# Fitting a minibinder to a nucleotidyltransferase substrate binding protein

A lone tryptophan lies among the phenylalanines and leucines of a largely helical site on this target, an HI0074-family nucleotidyltransferase substrate binding protein from Bacillota. All structures and binding outcomes here are computed, and none is measured in an assay.

Target sequence: MKKLDNFSNCLTVLKNADFKMADNNEIYRTGVIGQFNLTFELAWKALQEVMKQHGVTDAQTGSPREILQLGYKLGFI

Starting minibinder: SLRKTAKKIKKQYEKNGGPQSDIDSIDKVLEIIDNNDSPSDILNDLIDLILSLVSQGTPEGVIMAIITLTLANPLFIYGDDDDQ

Structure prediction before any mutation:
Amino acid sequence: MKKLDNFSNCLTVLKNADFKMADNNEIYRTGVIGQFNLTFELAWKALQEVMKQHGVTDAQTGSPREILQLGYKLGFI
Amino acid sequence: SLRKTAKKIKKQYEKNGGPQSDIDSIDKVLEIIDNNDSPSDILNDLIDLILSLVSQGTPEGVIMAIITLTLANPLFIYGDDDDQ
Repeated sequence: MKKLDNFSNCLTVLKNADFKMADNNEIYRTGVIGQFNLTFELAWKALQEVMKQHGVTDAQTGSPREILQLGYKLGFI
Repeated sequence: SLRKTAKKIKKQYEKNGGPQSDIDSIDKVLEIIDNNDSPSDILNDLIDLILSLVSQGTPEGVIMAIITLTLANPLFIYGDDDDQ
């Protein structure tokens, strides 16, 4: 079992979520947000695994959180 | 806005001479945003793109999938405020 498989499985679960219900149900929307946070953590673990497999040990590319913070600082959000 | 953020990321990749596959992926994000009027439809299509990127099994694909997943974050999509 690899981190990429976990990430893909979590994405598939998220794909099956009822995003139309999330548009107008705040409790359901909170659940969707929670599932995204879990998927995001798995995405980071998958990135670390793939980077190690390609010999990249320097985290200069940054975490997904750092990419988001950069977008915020640049006024994207 | 999501579109503005994606355009800025695309400009950064073009300026730095990034791989064409990354630029193409950002173009697909912009197309999904332009073709859909609702957050739910945008989320569905973005998740499909993310799955396609992950299936490549490359560092480049996973990095782009994470960038796209960050853009698809429901906190951005369901928040209507550009200045949060």

The binder's third helix lies along target L11, K15 and F19, while its fourth runs from target H54 past L47 to F36 and I33. Each candidate carries edits to the binder and is compared with the parent sequence, the best design so far.

## D48G and F76Y

Predicted affinity for the target after D48G and F76Y: about unchanged. Glycine gives up the salt bridge from binder D48 to target K15, and binder position 76 makes no lasting contact as either aromatic residue. The bridge seems dispensable in this pose. The parent sequence stays.

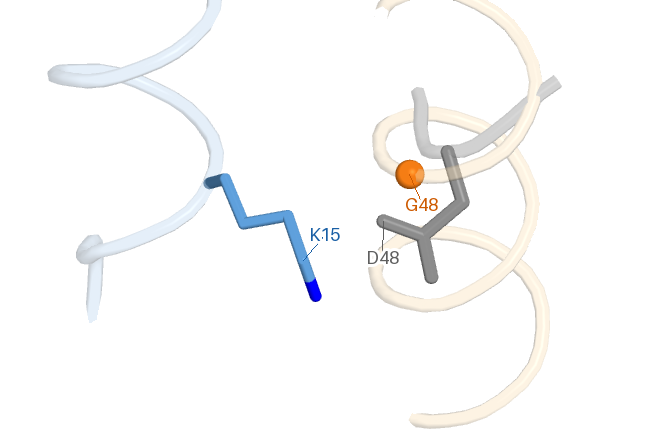
D48G beside target K15, with the old side chain gray, the new one orange and target residues blue. Only one of the repeated predictions is pictured each time, with dashes for its possible hydrogen bonds; some don't hold up in repeat predictions, and the text doesn't count them.

## A65P and L69Y

Modeling suggests that, upon A65P and L69Y, the binder loses affinity. In the parent sequence, A65 grazes target F7, and L69 nestles against target F7, F36, T39 and F40. The candidate has no reliable pose and is dropped. Proline may disrupt the helix, or tyrosine may crowd the aromatic patch.

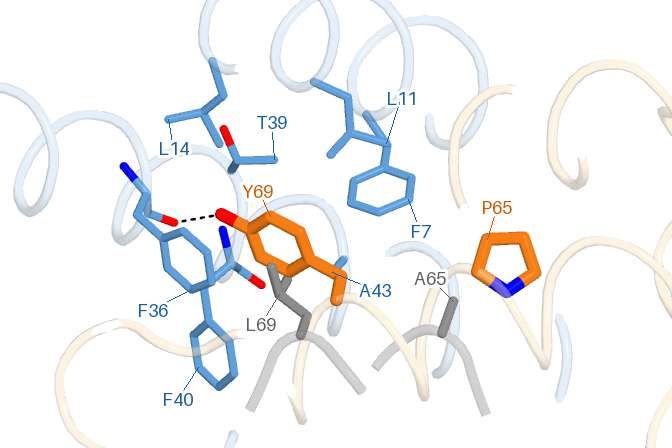
L69Y and A65P with target F7, F36, T39 and F40.

## P39K and I47Q

Think of P39K with I47Q as a large downgrade to predicted binding. Binder P39 only skims target D23, but I47 rests on target L14, K15 and F19, a greasy surface where a polar amide is probably unwelcome. No dependable pose emerges to test that reading, and neither edit is kept.

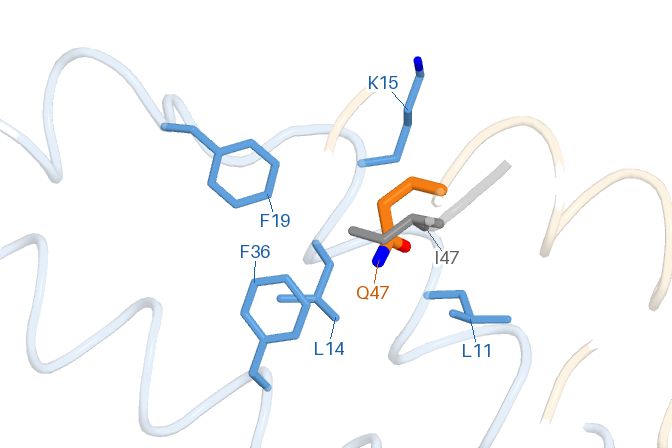
I47Q with target L11, L14, K15, F19 and F36.

## V62I and A65Y

The pair V62I and A65Y is a heavy predicted loss for binding. Both add bulk, one where binder V62 meets target L47, the other where A65 approaches target F7. Crowding is plausible, though the candidate cannot be placed with confidence. It is set aside.

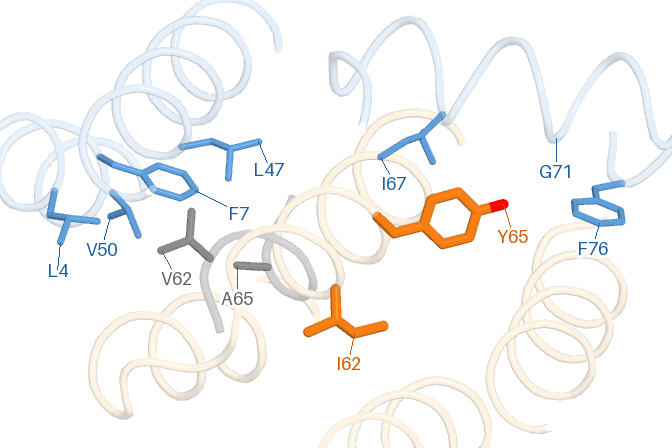
V62I and A65Y laid onto the parent sequence's pose, near target L4, F7, L47 and V50.

## L43D and I66L

Scoring L43D with I66L suggests far poorer binding to the target. Binder L43 normally lies against target F19 and F36, and I66 against target A43 and L47. A carboxylate among aromatic rings would be costly to bury, but the pose is uncertain and the reshaped side chain at 66 may share the blame. Both are discarded.

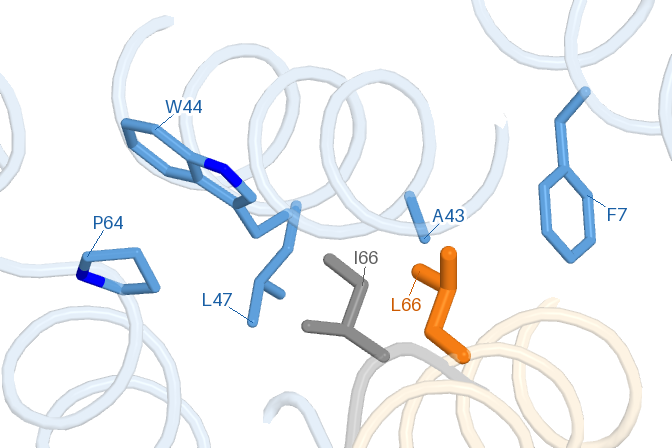
I66L with target F7, A43, W44 and L47.

## N73K and Q84D

Predicted affinity after N73K and Q84D: greatly improved. Binder N73 hardly reaches target F36, whereas lysine settles against the ring, presumably through its long hydrocarbon stem. Position 84 has no stable contact before or after.

The pose also shifts. Binder L51 gains target S8, P59 gains target M51 and binder F76 gains target L14, while binder S40 leaves target F19, K20 and D23. Neither edit can take sole credit, and both enter the new parent sequence.

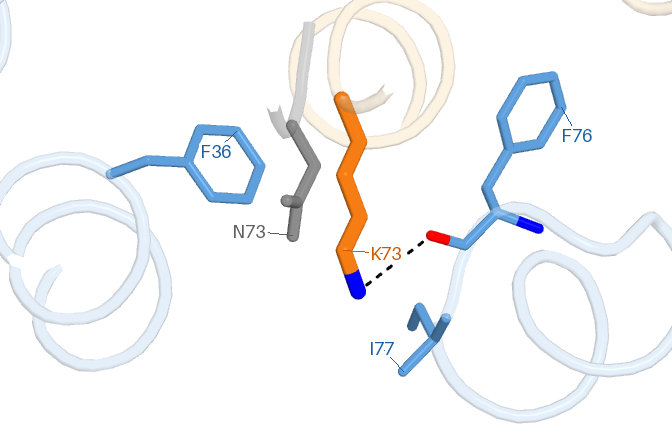
N73K with target F36, F76 and I77.

## I66N and I77V

Modeling suggests that, upon I66N and I77V, the binder loses much of its affinity. Asparagine hydrogen-bonds to the backbone of target A43 but abandons target L47, and the shorter valine lets go of target I33. One polar bond apparently cannot replace this nonpolar packing. The parent sequence stands.

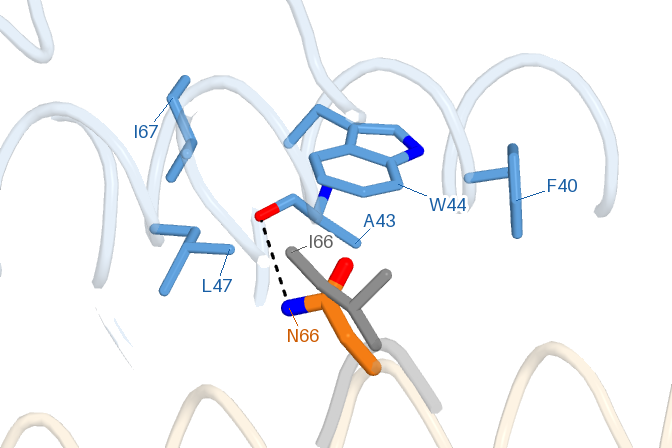
I66N with target F40, A43, W44 and L47.

## I63T and K73I

Think of I63T with K73I as a downgrade to predicted binding. Isoleucine at 73 still lies on target F36, but threonine at 63 trades target L47 for target I77, and the binder's own I77 loses target I33. A smaller, more polar residue may cover L47 poorly. Neither edit is retained.

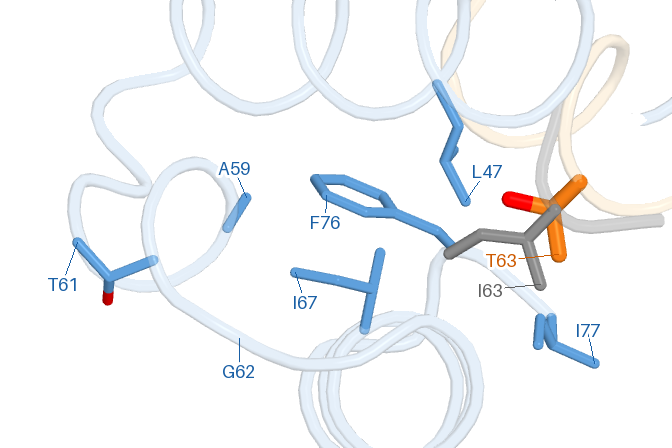
I63T with target L47, I67, F76 and I77.

## D48N and L51V

Together, D48N and L51V are a large predicted loss for binding. Asparagine forfeits the salt bridge to target K15, and valine touches K15 instead of target S8 and L11. Since D48G was tolerated, suspicion falls on the shortened side chain at 51, although that test used an earlier pose. The candidate is dropped.

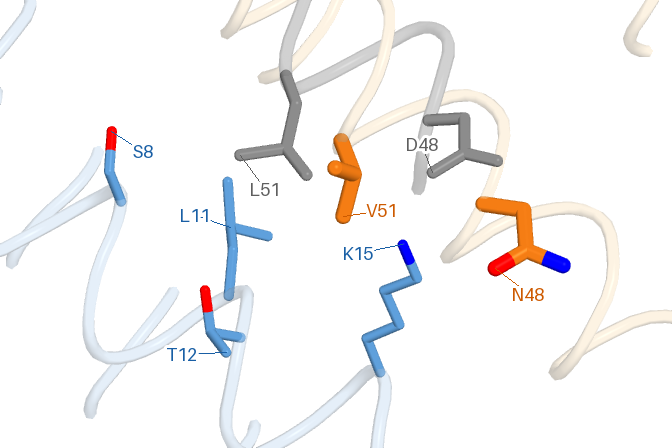
L51V and D48N with target S8, L11, T12 and K15.

## I9L and K73F

Scoring I9L with K73F suggests essentially unchanged binding. Binder position 9 stays clear of the target. Phenylalanine at 73 keeps target F36 and adds F40, while binder F76 exchanges target L14 for A22 and R29. A positive charge at 73 thus seems unnecessary, but the parent sequence keeps its lysine and I9.

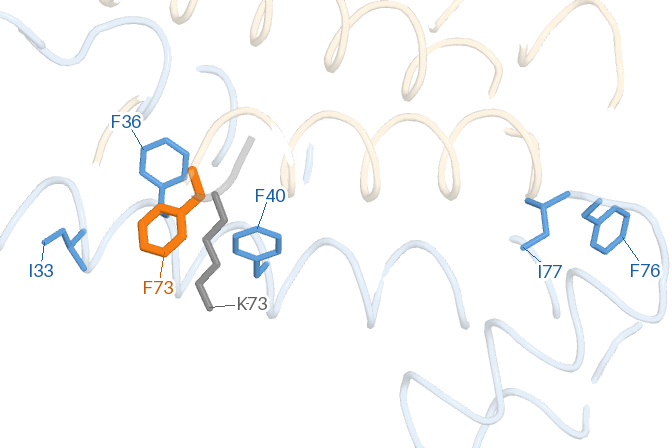
K73F with target I33, F36 and F40.

## I63V and L75P

Predicted affinity after I63V and L75P: reduced. Valine keeps target L47 and adds P64 and I67, while proline loses the faint touch of binder L75 on target R29. Next door, binder F76 loses target L14, F19 and a backbone hydrogen bond to R29, perhaps because proline distorts the helix. Both edits are left behind.

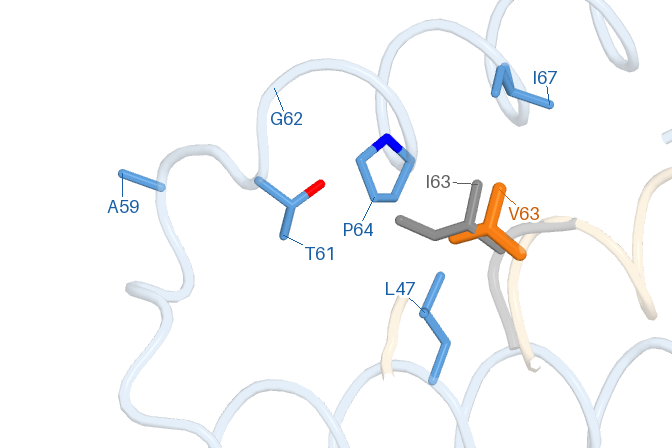
I63V with target L47, P64 and I67.

## I47F and I50L

Modeling suggests that, upon I47F and I50L, affinity falls sharply. Phenylalanine extends the contacts of binder position 47 from target L11 and K15 to L14 and F19, and position 50 stays on L11. Binder F76 loses its hydrogen bond to target R29, but the contacts do not readily explain so large a drop. The parent sequence stays.

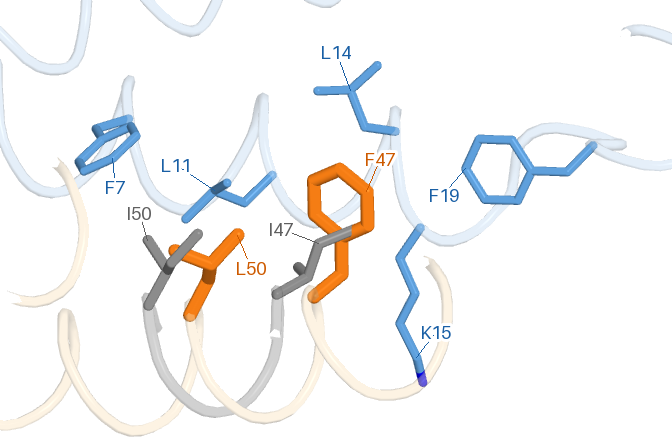
I47F and I50L with target F7, L11, L14, K15 and F19.

## L69M and G79D

Think of L69M with G79D as a step down in predicted binding. Methionine preserves the contacts with target F7, F36 and F40 and adds T39. Aspartate, replacing a glycine that barely meets the target, forms a salt bridge with target R29 but sits close to target D23. Repulsion there, or the flexibility of methionine, may outweigh the bridge. Neither is carried forward.

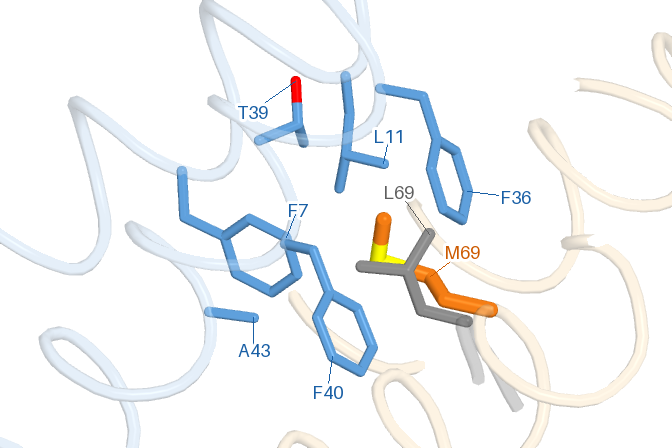
L69M with target F7, F36, T39 and F40.

## Q12L and I77F

The pair Q12L and I77F is a predicted loss for binding. Leucine at 12 finds target L70 and L74, which glutamine did not hold, and phenylalanine at 77 stays on target I33. Its bulk may disturb neighboring binder F76, whose backbone bond to target R29 disappears. The candidate is set aside.

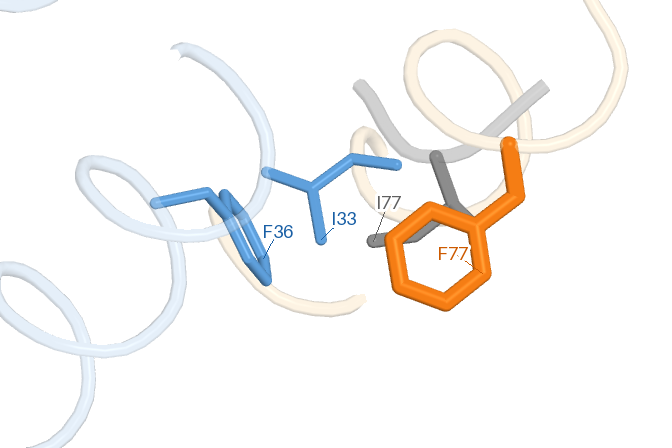
I77F with target I33 and F36.

## I47M and L71M

Scoring I47M with L71M suggests much the same binding. Methionine at 47 keeps target L11 and K15 and adds L14, while binder position 71 has no persistent contact either way. A pliable nonpolar chain seems to fit at 47, unlike the amide or ring tried earlier, though each had a partner edit. The parent sequence is unchanged.

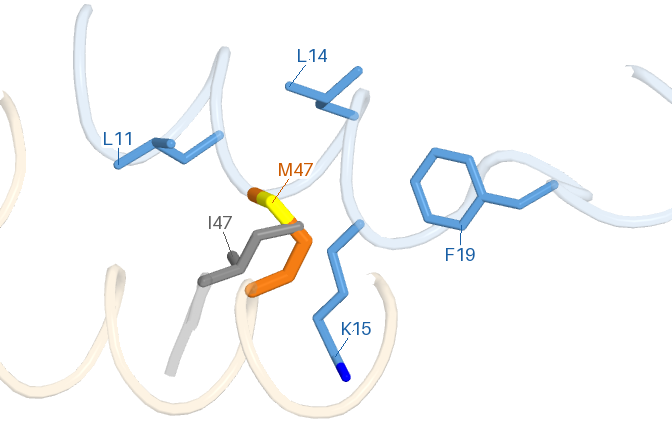
I47M with target L11, L14, K15 and F19.

## Y13F and I63L

Predicted affinity after Y13F and I63L: improved. Leucine at 63 holds target L47 and also reaches target G71, F76 and I77, plausibly because it branches farther from the backbone than isoleucine. Position 13 makes no steady contact, yet binder N16 gains target Y72 and binder D22 gains target I77, so Y13F may contribute indirectly. Both edits are kept.

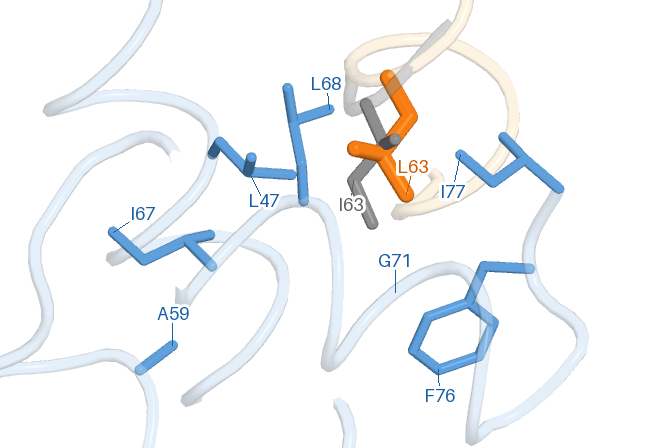
I63L with target L47, G71, F76 and I77.

## What the target wants

The best design carries Y13F, I63L, N73K and Q84D. It has a confidently modeled interface and is predicted to bind far better than the starting minibinder.

Final sequence: SLRKTAKKIKKQFEKNGGPQSDIDSIDKVLEIIDNNDSPSDILNDLIDLILSLVSQGTPEGVLMAIITLTLAKPLFIYGDDDDD

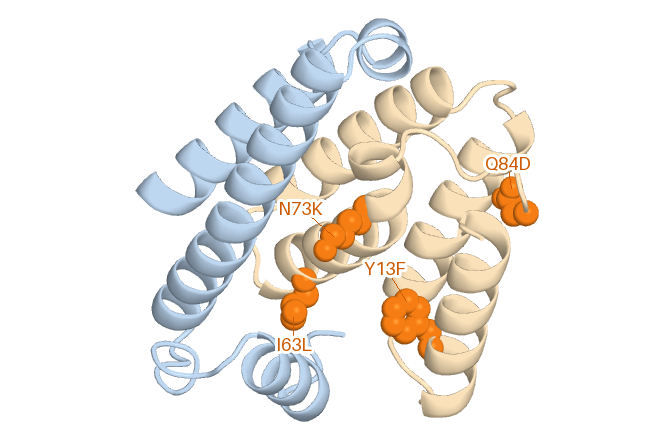
The whole final complex, target pale blue and binder pale orange, with side chains that differ from the start as orange spheres.

Because the edits come in pairs, preferences at single positions are inferences. On the binder's third helix, the predictions favor aliphatic side chains: L43 against target F19, isoleucine or methionine at 47 against L14 and K15, and I50 and L51 against L11. The salt bridge from binder D48 looks less important.

On the fourth helix, they favor binder V62, L63 and I66 around target L47, a small residue at 65 beside target F7, and L69 among target F7, F36 and F40. Lysine or phenylalanine at 73 covers target F36. Binder F76 lies against target L14, F19 and F36 with its backbone bonded to R29, and binder I77 rests on target I33.

The predictions disfavor polar or charged replacements at binder positions 43, 47, 63 and 66, shorter side chains at 51 and 63, aromatic bulk at 47, 65, 69 and 77, proline within the fourth helix, and an acid beside target D23.